# Mutating a minibinder against a Tim44-like domain

The target was a Tim44-like domain-containing protein from *Candidatus* Viridilinea halotolerans.

Target sequence: MSTLDLLLELGGKLADLTNTLTKRRPSKAEEQQLVQVSSQYKELLNQYVILQNIIQVYNASLGNSDMRAIYNVCTHEFYNRAAEYIRNMANHQVIKMDLKHIQFISLNLTRNTKEVIRFSNVEANIETQAEVYAHEKWILFYSNGAQEPSYAINKYILIWSEGGWKLANSQVFQRIS

Starting minibinder: MDDDDDDEFVVKLSKVINGMTMVVESGPSSENMEKGFEYFDEGLEELIEVLYDKYGDKELAEKLKKILDS

Predicted complex (target, then binder):
């Protein structure tokens, strides 16, 4: 179930509550439901906004080759891969990239799961991970003045690291044009 | 027109729900989604104010305030 599907479900529960209320104070049980549903909604909304913002900051910074800004939102390993990508684009005569449109289409969270101690489990802790898909439309600007549109679905992996979400991977999921 | 009004608590709750609906229906990164975020927060602020000022319900108001500030 995507985060958007969860938001719709929670919104529906609140609407149902409103439709059953009269010109009276809600019962204690109804108050507890309001608090619980509103808290769940706000938490999901906040996570959705945070993750979107990290991806938007990354893409804007990537397009302008702003490595300092990229460093602030990426894991160390992925920062190095972003630097390689920028060098490769420069080697292909791309001097700038503009993100013209982004539409987030799904988000899957594994937050609120206790982290597994790394040395007692050889696998990385994946319970603190977000997977995000987005439709993206870019314009690439070449040194000869040419412009090339690029439209794709991109996949992002974010992990909880050092007290915050960091972008750990970005890849083309499906090229559209 | 009838002078009866809906309970002020229900009116403010409806604003919160409208904000949620705008977010869900608008999709990411749209102007309507941003307005939905604003409606949710504004509705919650107004609901908290009504609870303090008209109903004296500090307990519920503080719980909702914690959500607003989260």
């Amino acid at each position: 179930m995507s985060t958007l599907d969860l938001l719709l479900e929670l919104g529906g529960k609140l609407a149902d509550l409103t439709n059953t209320l009269t010109k009276r104070r809600p019962s204690k049980a109804e108050e507890q439901q309001l608090v619980q549903v509103s808290s769940q909604y706000k938490e999901l909304l906040n996570q959705y906004v945070i993750l979107q913002n990290i991806i938007q900051v990354y893409n804007a910074s990537l397009g302008n080759s702003d490595m300092r800004a990229i460093y602030n939102v990426c894991t160390h390993e992925f920062y190095n891969r972003a630097a390689e990508y920028i060098r490769n684009m420069a080697n292909h005569q791309v001097i700038k990239m503009d993100l013209k449109h982004i539409q987030f289409i799904s988000l899957n969270l594994t937050r609120n799961t206790k982290e597994v101690i790394r040395f007692s489990n050889v696998e990385a802790n994946i319970e603190t991970q977000a997977e995000v898909y987005a439709h993206e439309k870019w314009i690439l600007f070449y040194s000869n003045g040419a412009q090339e549109p690029s439209y794709a679905i991109n996949k992002y992996i974010l992990i909880w690291s050092e007290g915050g979400w960091k972008l750990a991977n970005s890849q083309v999921f499906q090229r559209i044009s | 027109m009838d002078d009866d009004d809906d309970d002020e608590f229900v009116v403010k709750l409806s604003k919160v729900i409208n904000g949620m609906t705008m977010v869900v229906e608008s999709g990411p990164s749209s102007e309507n989604m941003e307005k939905g975020f604003e409606y949710f927060d504004e509705g919650l602020e107004e609901l908290i104010e009504v609870l303090y000022d008209k109903y004296g319900d500090k307990e519920l108001a503080e719980k909702l305030k914690k959500i607003l500030d989260s």

All structures here were predicted, and every verdict on binding was computed from them rather than measured.

## 1. V23I, L68M, S70P

With V23I, L68M and S70P, the mutant ranked worse than the starting template. Binder Val23 had grazed target Leu7, Tyr41 and Leu45, and binder Leu68 lay near target Lys42. The binder's terminal Ser70 had made a backbone hydrogen bond with target Asn46. Proline may have disturbed that bond, but the mutant could not be placed reliably.

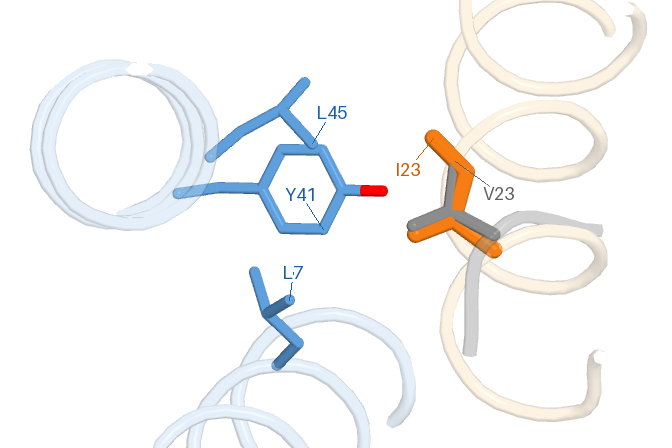
V23I overlaid on the template's pose beside target Leu7, Tyr41 and Leu45, with the old side chain gray, the new orange and target residues blue. In every panel, a dashed line is a polar contact in that particular model; the text goes by what most predictions agree on, which may be fewer bonds.

## 2. D7K, G27V, L60Y

Computed binding went down with D7K, G27V and L60Y. Binder Asp7 had rested against target Lys23, so lysine plausibly brought like charges together. Binder Leu60 had touched target Glu31, while the binder's loop residue Gly27 had no steady partner. No trustworthy pose emerged.

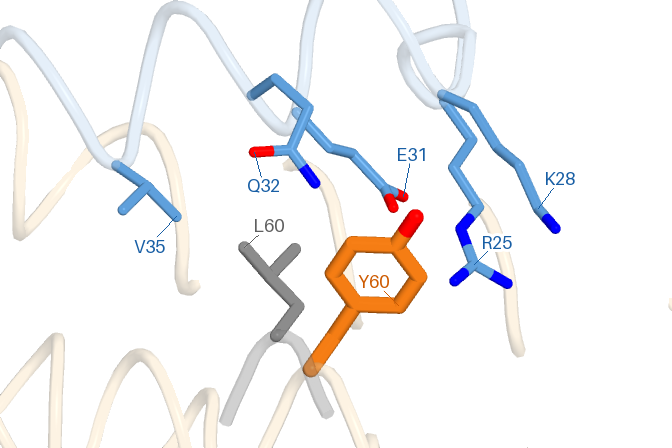
L60Y with target Arg25, Lys28, Glu31, Gln32 and Val35.

## 3. P28D, F40Y

P28D and F40Y were jointly predicted to be deleterious. Binder Pro28 had brushed target Tyr48 and Phe104, and binder Phe40, in helix 2, lay against target Tyr41 and Lys42. Both mutations added polarity at largely nonpolar contacts, a possible reason the docking became uncertain.

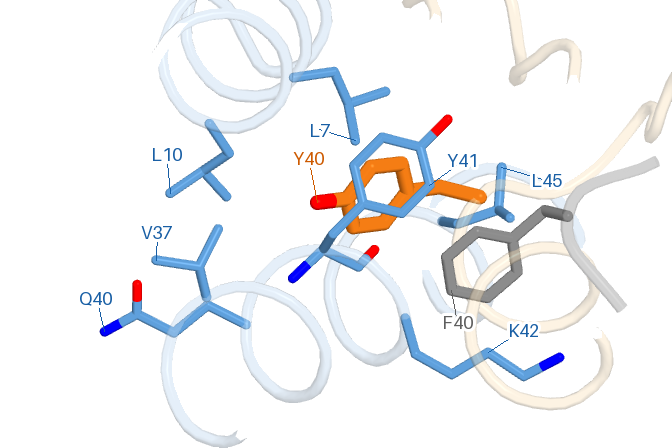
F40Y overlaid on the template's pose near target Tyr41, Lys42 and Leu45.

## 4. D6T, L51Q

The modelled interface deteriorated with D6T and L51Q. Binder Asp6 and Leu51 had only skimmed target Lys23 and Arg25, respectively, and such marginal contacts did not explain the loss of a dependable pose.

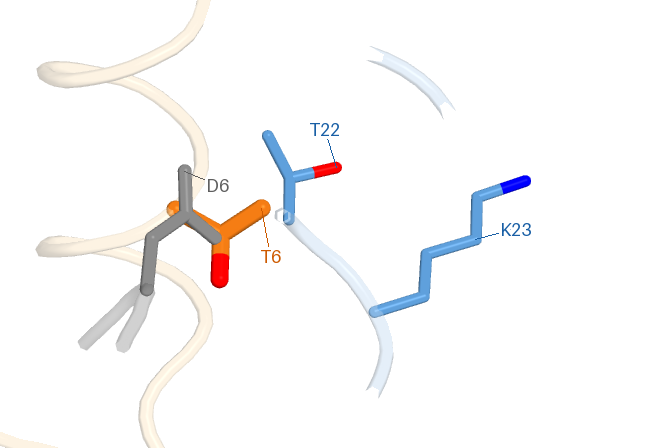
D6T beside target Thr22 and Lys23.

## 5. V23F, L60N, K63I

The mutant carrying V23F, L60N and K63I ranked far worse. It enlarged binder Val23 near target Tyr41 and altered two helix 3 residues, Leu60 and Lys63, which had leaned on target Glu31 and Val35. Without a credible pose, their effects could not be separated.

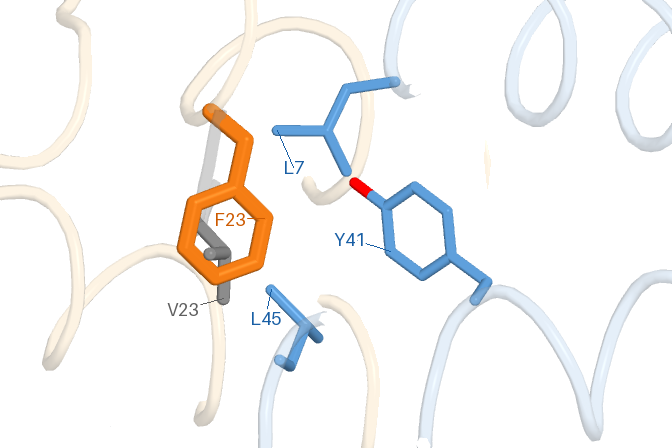
V23F with target Leu7, Tyr41 and Leu45.

## 6. M33N, L60R

M33N with L60R sent computed binding sharply down. Binder Met33 had lain against target Tyr48, and a short, polar asparagine would probably cover that ring poorly. Binder Arg60 might have paired with target Glu31, but the prediction was too uncertain to show it.

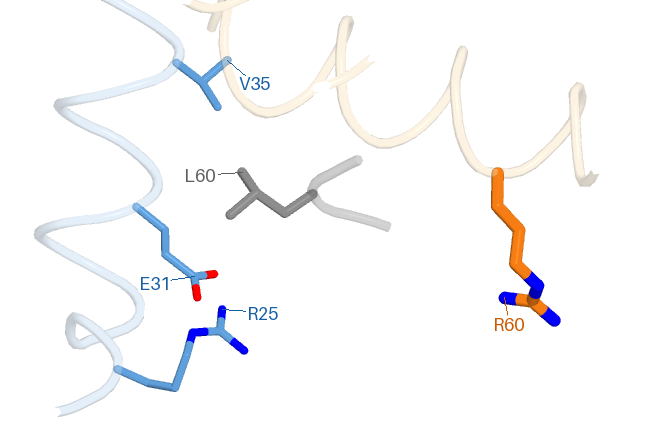
L60R overlaid on the template's pose near target Arg25, Glu31 and Val35.

## 7. L60E, L64S

The pair L60E and L64S was predicted to be strongly deleterious. The two binder leucines had covered target Glu31 and Val35. Charge repulsion at the first and lost hydrophobic contact at the second could explain why no convincing complex formed.

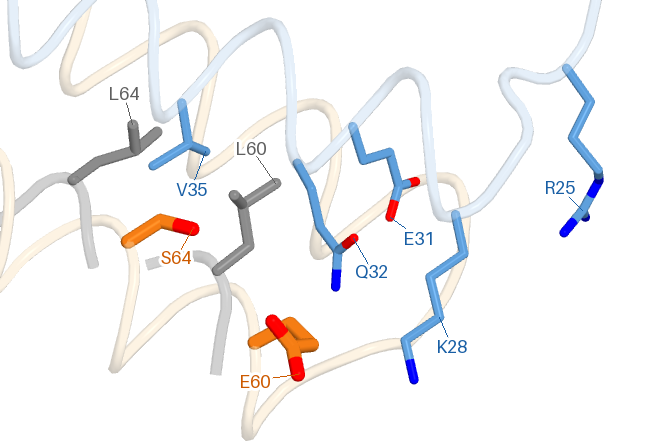
L60E and L64S facing target Arg25, Lys28, Glu31, Gln32 and Val35.

## 8. D6E, F9Y, L64Y

With D6E, F9Y and L64Y the modelled interface improved, and this mutant became the template. Binder Phe9, in helix 1, had sat on target Pro26. Tyrosine kept that contact, reached target Arg25 and hydrogen-bonded to target Glu31, as its added hydroxyl would allow. Binder Tyr64 retained the contact with target Val35, while binder Glu6 had no steady partner.

Helix 1 also gained contacts with target Pro26, Leu34 and Tyr41, although binder Ile17 left target Leu14 and binder Asp57 lost its salt bridge to target Arg25. The new hydrogen bond was an attractive explanation, but F9Y was not tested alone.

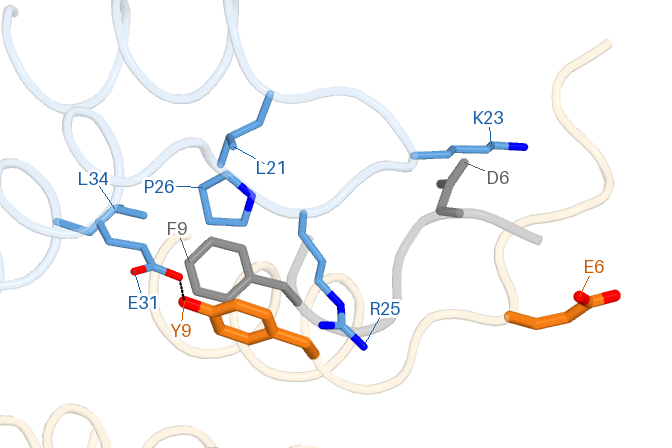
F9Y and D6E with target Lys23, Arg25, Pro26, Glu31 and Leu34.

## 9. S14R, M20A, L60Y

S14R, M20A and L60Y together ranked far below the new template. Binder Ser14 had lacked a steady partner and Leu60 had touched target Glu31. Binder Met20, however, had spanned target Leu14, Val37 and Tyr41. Alanine would probably leave that hydrophobic patch unfilled, and the mutant found no reliable pose.

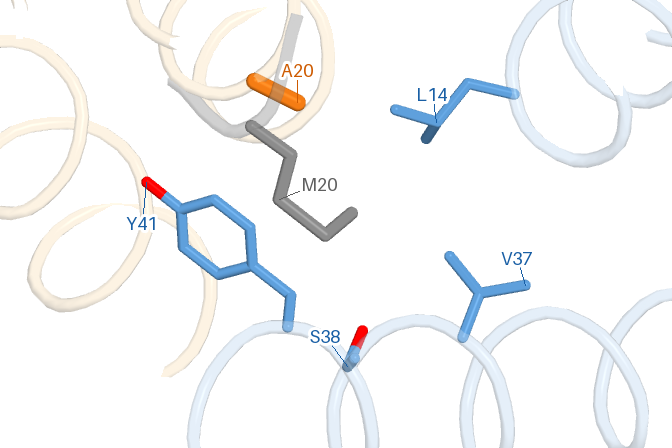
M20A overlaid on the template's pose against target Leu14, Val37, Ser38 and Tyr41.

## 10. L13I, L60Y

Computed binding fell steeply with L13I and L60Y. Binder Leu13 had nestled against target Pro26 and Leu34. Isoleucine branches closer to the backbone and may have fitted less well, but the pose was unresolved and binder position 60, by target Glu31, had changed too.

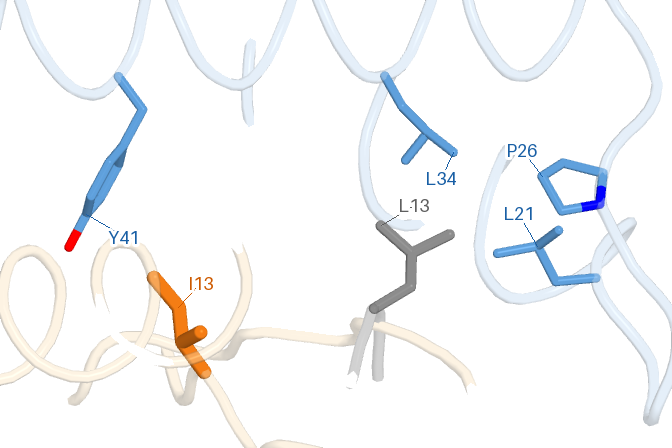
L13I overlaid on the template's pose near target Leu21, Pro26, Leu34 and Tyr41.

## 11. M20V, F40W

The modelled interface deteriorated badly under M20V and F40W. Binder Met20 and Phe40 had both contacted target Tyr41, with Phe40 also touching target Ser38. Shortening one and enlarging the other may have spoiled their shared fit, though no firm pose was available to check.

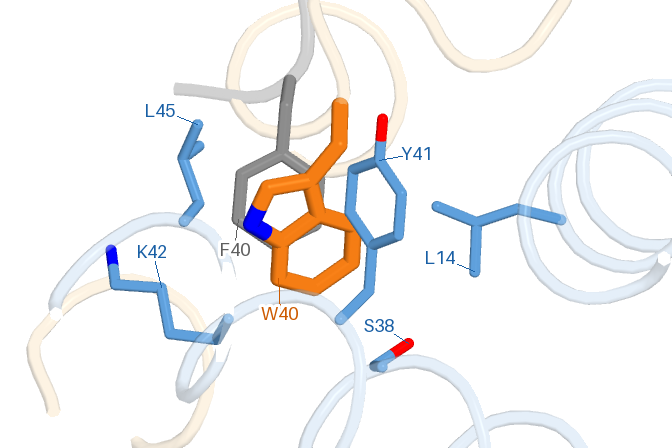
F40W with target Leu14, Ser38, Tyr41, Lys42 and Leu45.

## 12. M20H, V24A

Combining M20H and V24A gave a much worse ranking. Binder Val24 had met target Leu7, Leu10 and Leu14, next to the patch under binder Met20. A polar ring and a smaller side chain presumably suited this greasy surface poorly, and the binder's placement became doubtful.

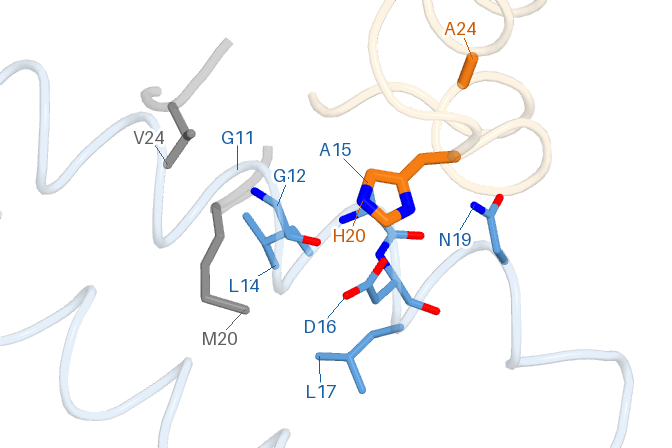
M20H and V24A overlaid on the template's pose near target Gly11, Leu14, Ala15 and Leu17.

## 13. S14R, L60Y

S14R with L60Y was predicted to be strongly beneficial, and the mutant took over as template. Unlike serine, binder Arg14 was long enough to lie along target Leu21 and hydrogen-bond to the backbone of target Thr22. Binder Tyr60 covered target Glu31, Gln32 and Val35, where leucine had reached only Glu31. Binder Glu6, Asp7 and Val10 engaged target Lys23, while helix 2 gave up contacts from Met33 to target Tyr48 and from Phe37 to target Leu45 and Val49.

Neither mutation could claim the gain alone, and L60Y had appeared in three poorer mutants. Mutant 9, though, differed from this one only by M20A, which singled out binder Met20 as important to predicted binding.

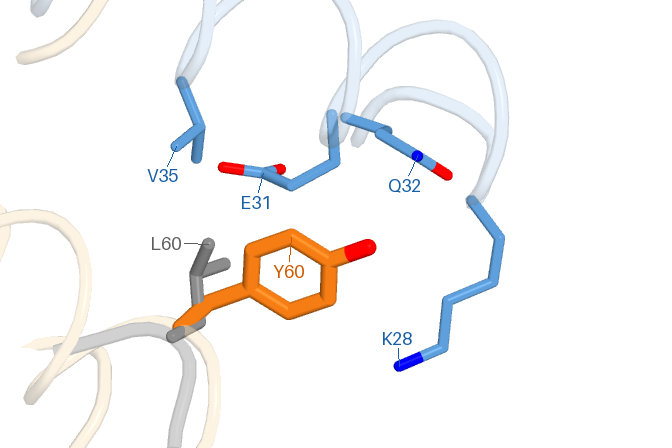
L60Y with target Lys28, Glu31, Gln32 and Val35.

## 14. G19N, Y60W

G19N and Y60W lowered computed binding greatly. Binder Asn19 only grazed target Tyr41, as glycine had. Binder Trp60 kept the tyrosine's partners and added a hydrogen bond to target Glu31, so local contacts did not explain the drop. Farther away, helix 2 regained its contacts with target Leu45, Tyr48 and Val49, but binder Val23, Pro28 and Ser30 lost hold of target Tyr48, Gln52 and Gln103, respectively. That exchange may have been costly.

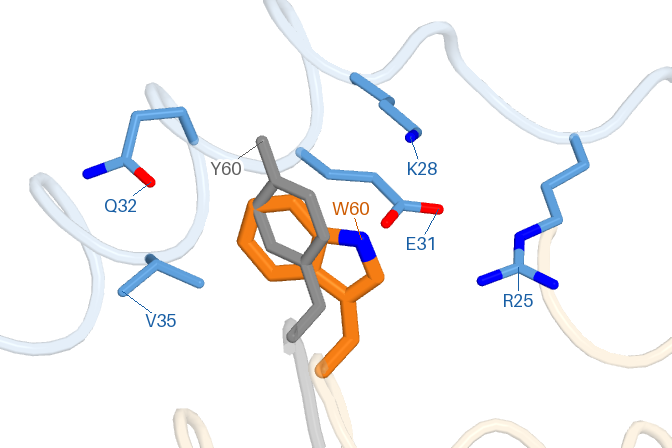
Y60W with target Arg25, Lys28, Glu31, Gln32 and Val35.

## 15. L13M, M33Y

The L13M and M33Y mutant ranked far worse than the template. Binder Leu13 had fitted against target Pro26 and Leu34, and binder Met33 against target Leu45. Both replacements could still offer hydrophobic surface, suggesting that shape mattered, but no secure pose was found.

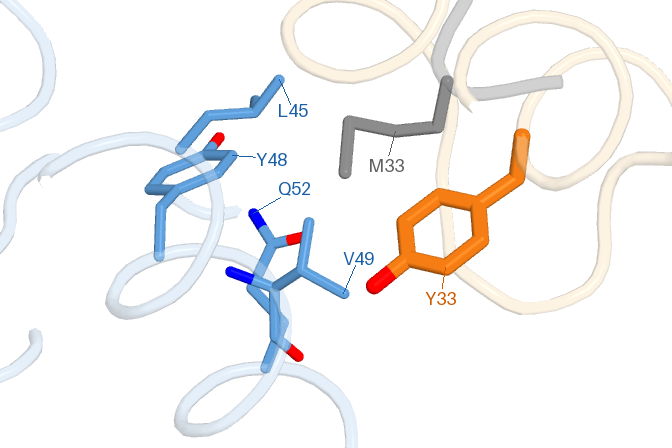
M33Y with target Leu45, Tyr48, Val49 and Gln52.

## 16. Y9V, D41Y, I67D

Y9V, D41Y and I67D proved strongly deleterious in the prediction, leaving the docking undefined. Valine could not reproduce binder Tyr9's hydrogen bond to target Glu31. Aspartate put a charge where binder Ile67 had covered target Val35, Ser38, Ser39 and Lys42. Either seemed a likelier cause than losing binder Asp41, which by then scarcely touched target Lys42.

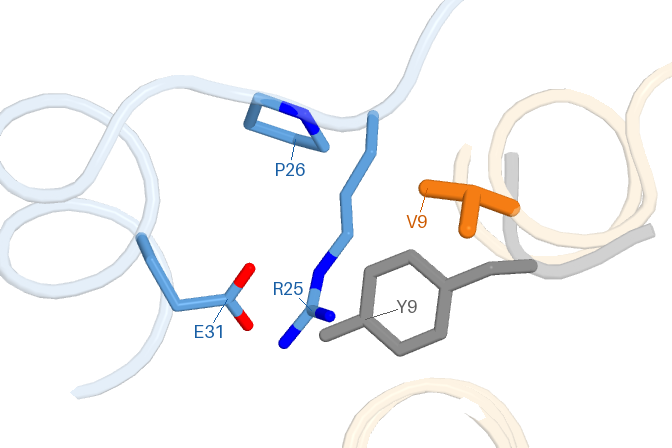
Y9V overlaid on the template's pose near target Arg25, Pro26 and Glu31.

## 17. D7Y, I67L

With D7Y and I67L, the modelled interface deteriorated severely. The binder adopted a different pose, in which its Tyr7 lacked the backbone hydrogen bond that Asp7 had made with target Lys23. Binder Leu67 kept only target Val35 among isoleucine's partners. Either mutation might have prompted the shift.

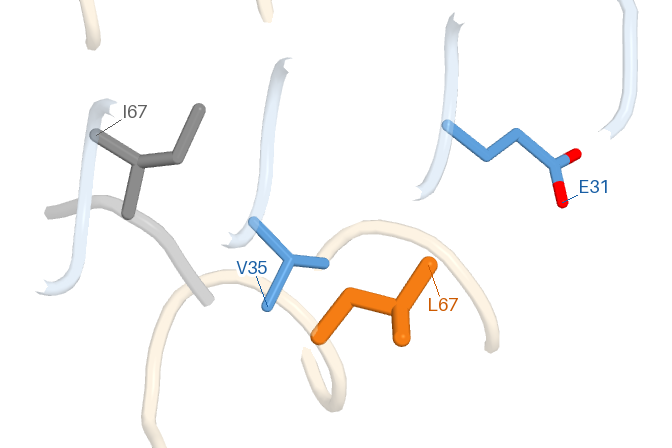
I67L near target Glu31 and Val35, with the old binder overlaid on the new pose.

## The best design and what the target favors

Mutant 13 was the best overall and ranked far above the start, with a confidently predicted interface. It carried D6E, F9Y, S14R, L60Y and L64Y.

Final sequence: MDDDDEDEYVVKLRKVINGMTMVVESGPSSENMEKGFEYFDEGLEELIEVLYDKYGDKEYAEKYKKILDS

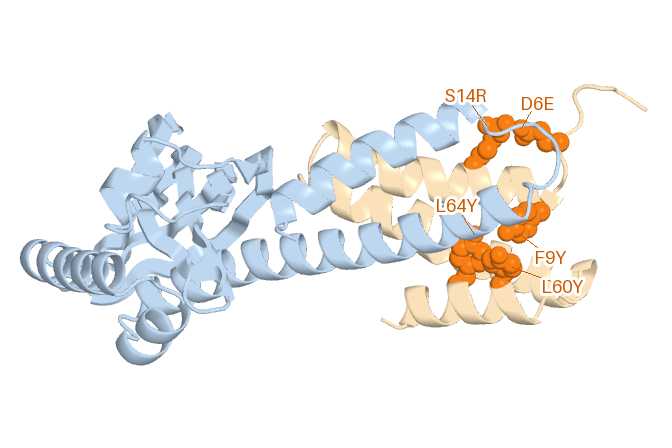
The final complex, with the target pale blue, the binder pale orange and side chains that differ from the start as orange spheres.

The predictions favored a hydrophobic center, with binder Met20, Val23, Val24 and Phe40 gathered around target Tyr41. The long side chain of Met20 had the clearest support. Binder Leu13 and Ile17 continued this surface onto target Leu34, and binder Ile67 covered the target helix from Val35 to Lys42.

At one edge, the models favored tyrosines at binder positions 9, 60 and 64, all lying against target Glu31, with Tyr9 and Tyr64 hydrogen-bonding to it. The target's basic loop was met by binder Arg14 at the Thr22 backbone, acidic residues 6 and 7 at Lys23, and Asp57 at Arg25. At the other edge, binder Pro28 and Ser30 hydrogen-bonded to target Gln52 and the Phe104 backbone.

The predictions argued most directly against truncating binder Met20. More tentatively, since mutations came in groups, they disfavored shrinking or polarizing the binder's other hydrophobic contacts, tryptophan at its positions 40 or 60, and even conservative replacements of its Leu13 or Ile67.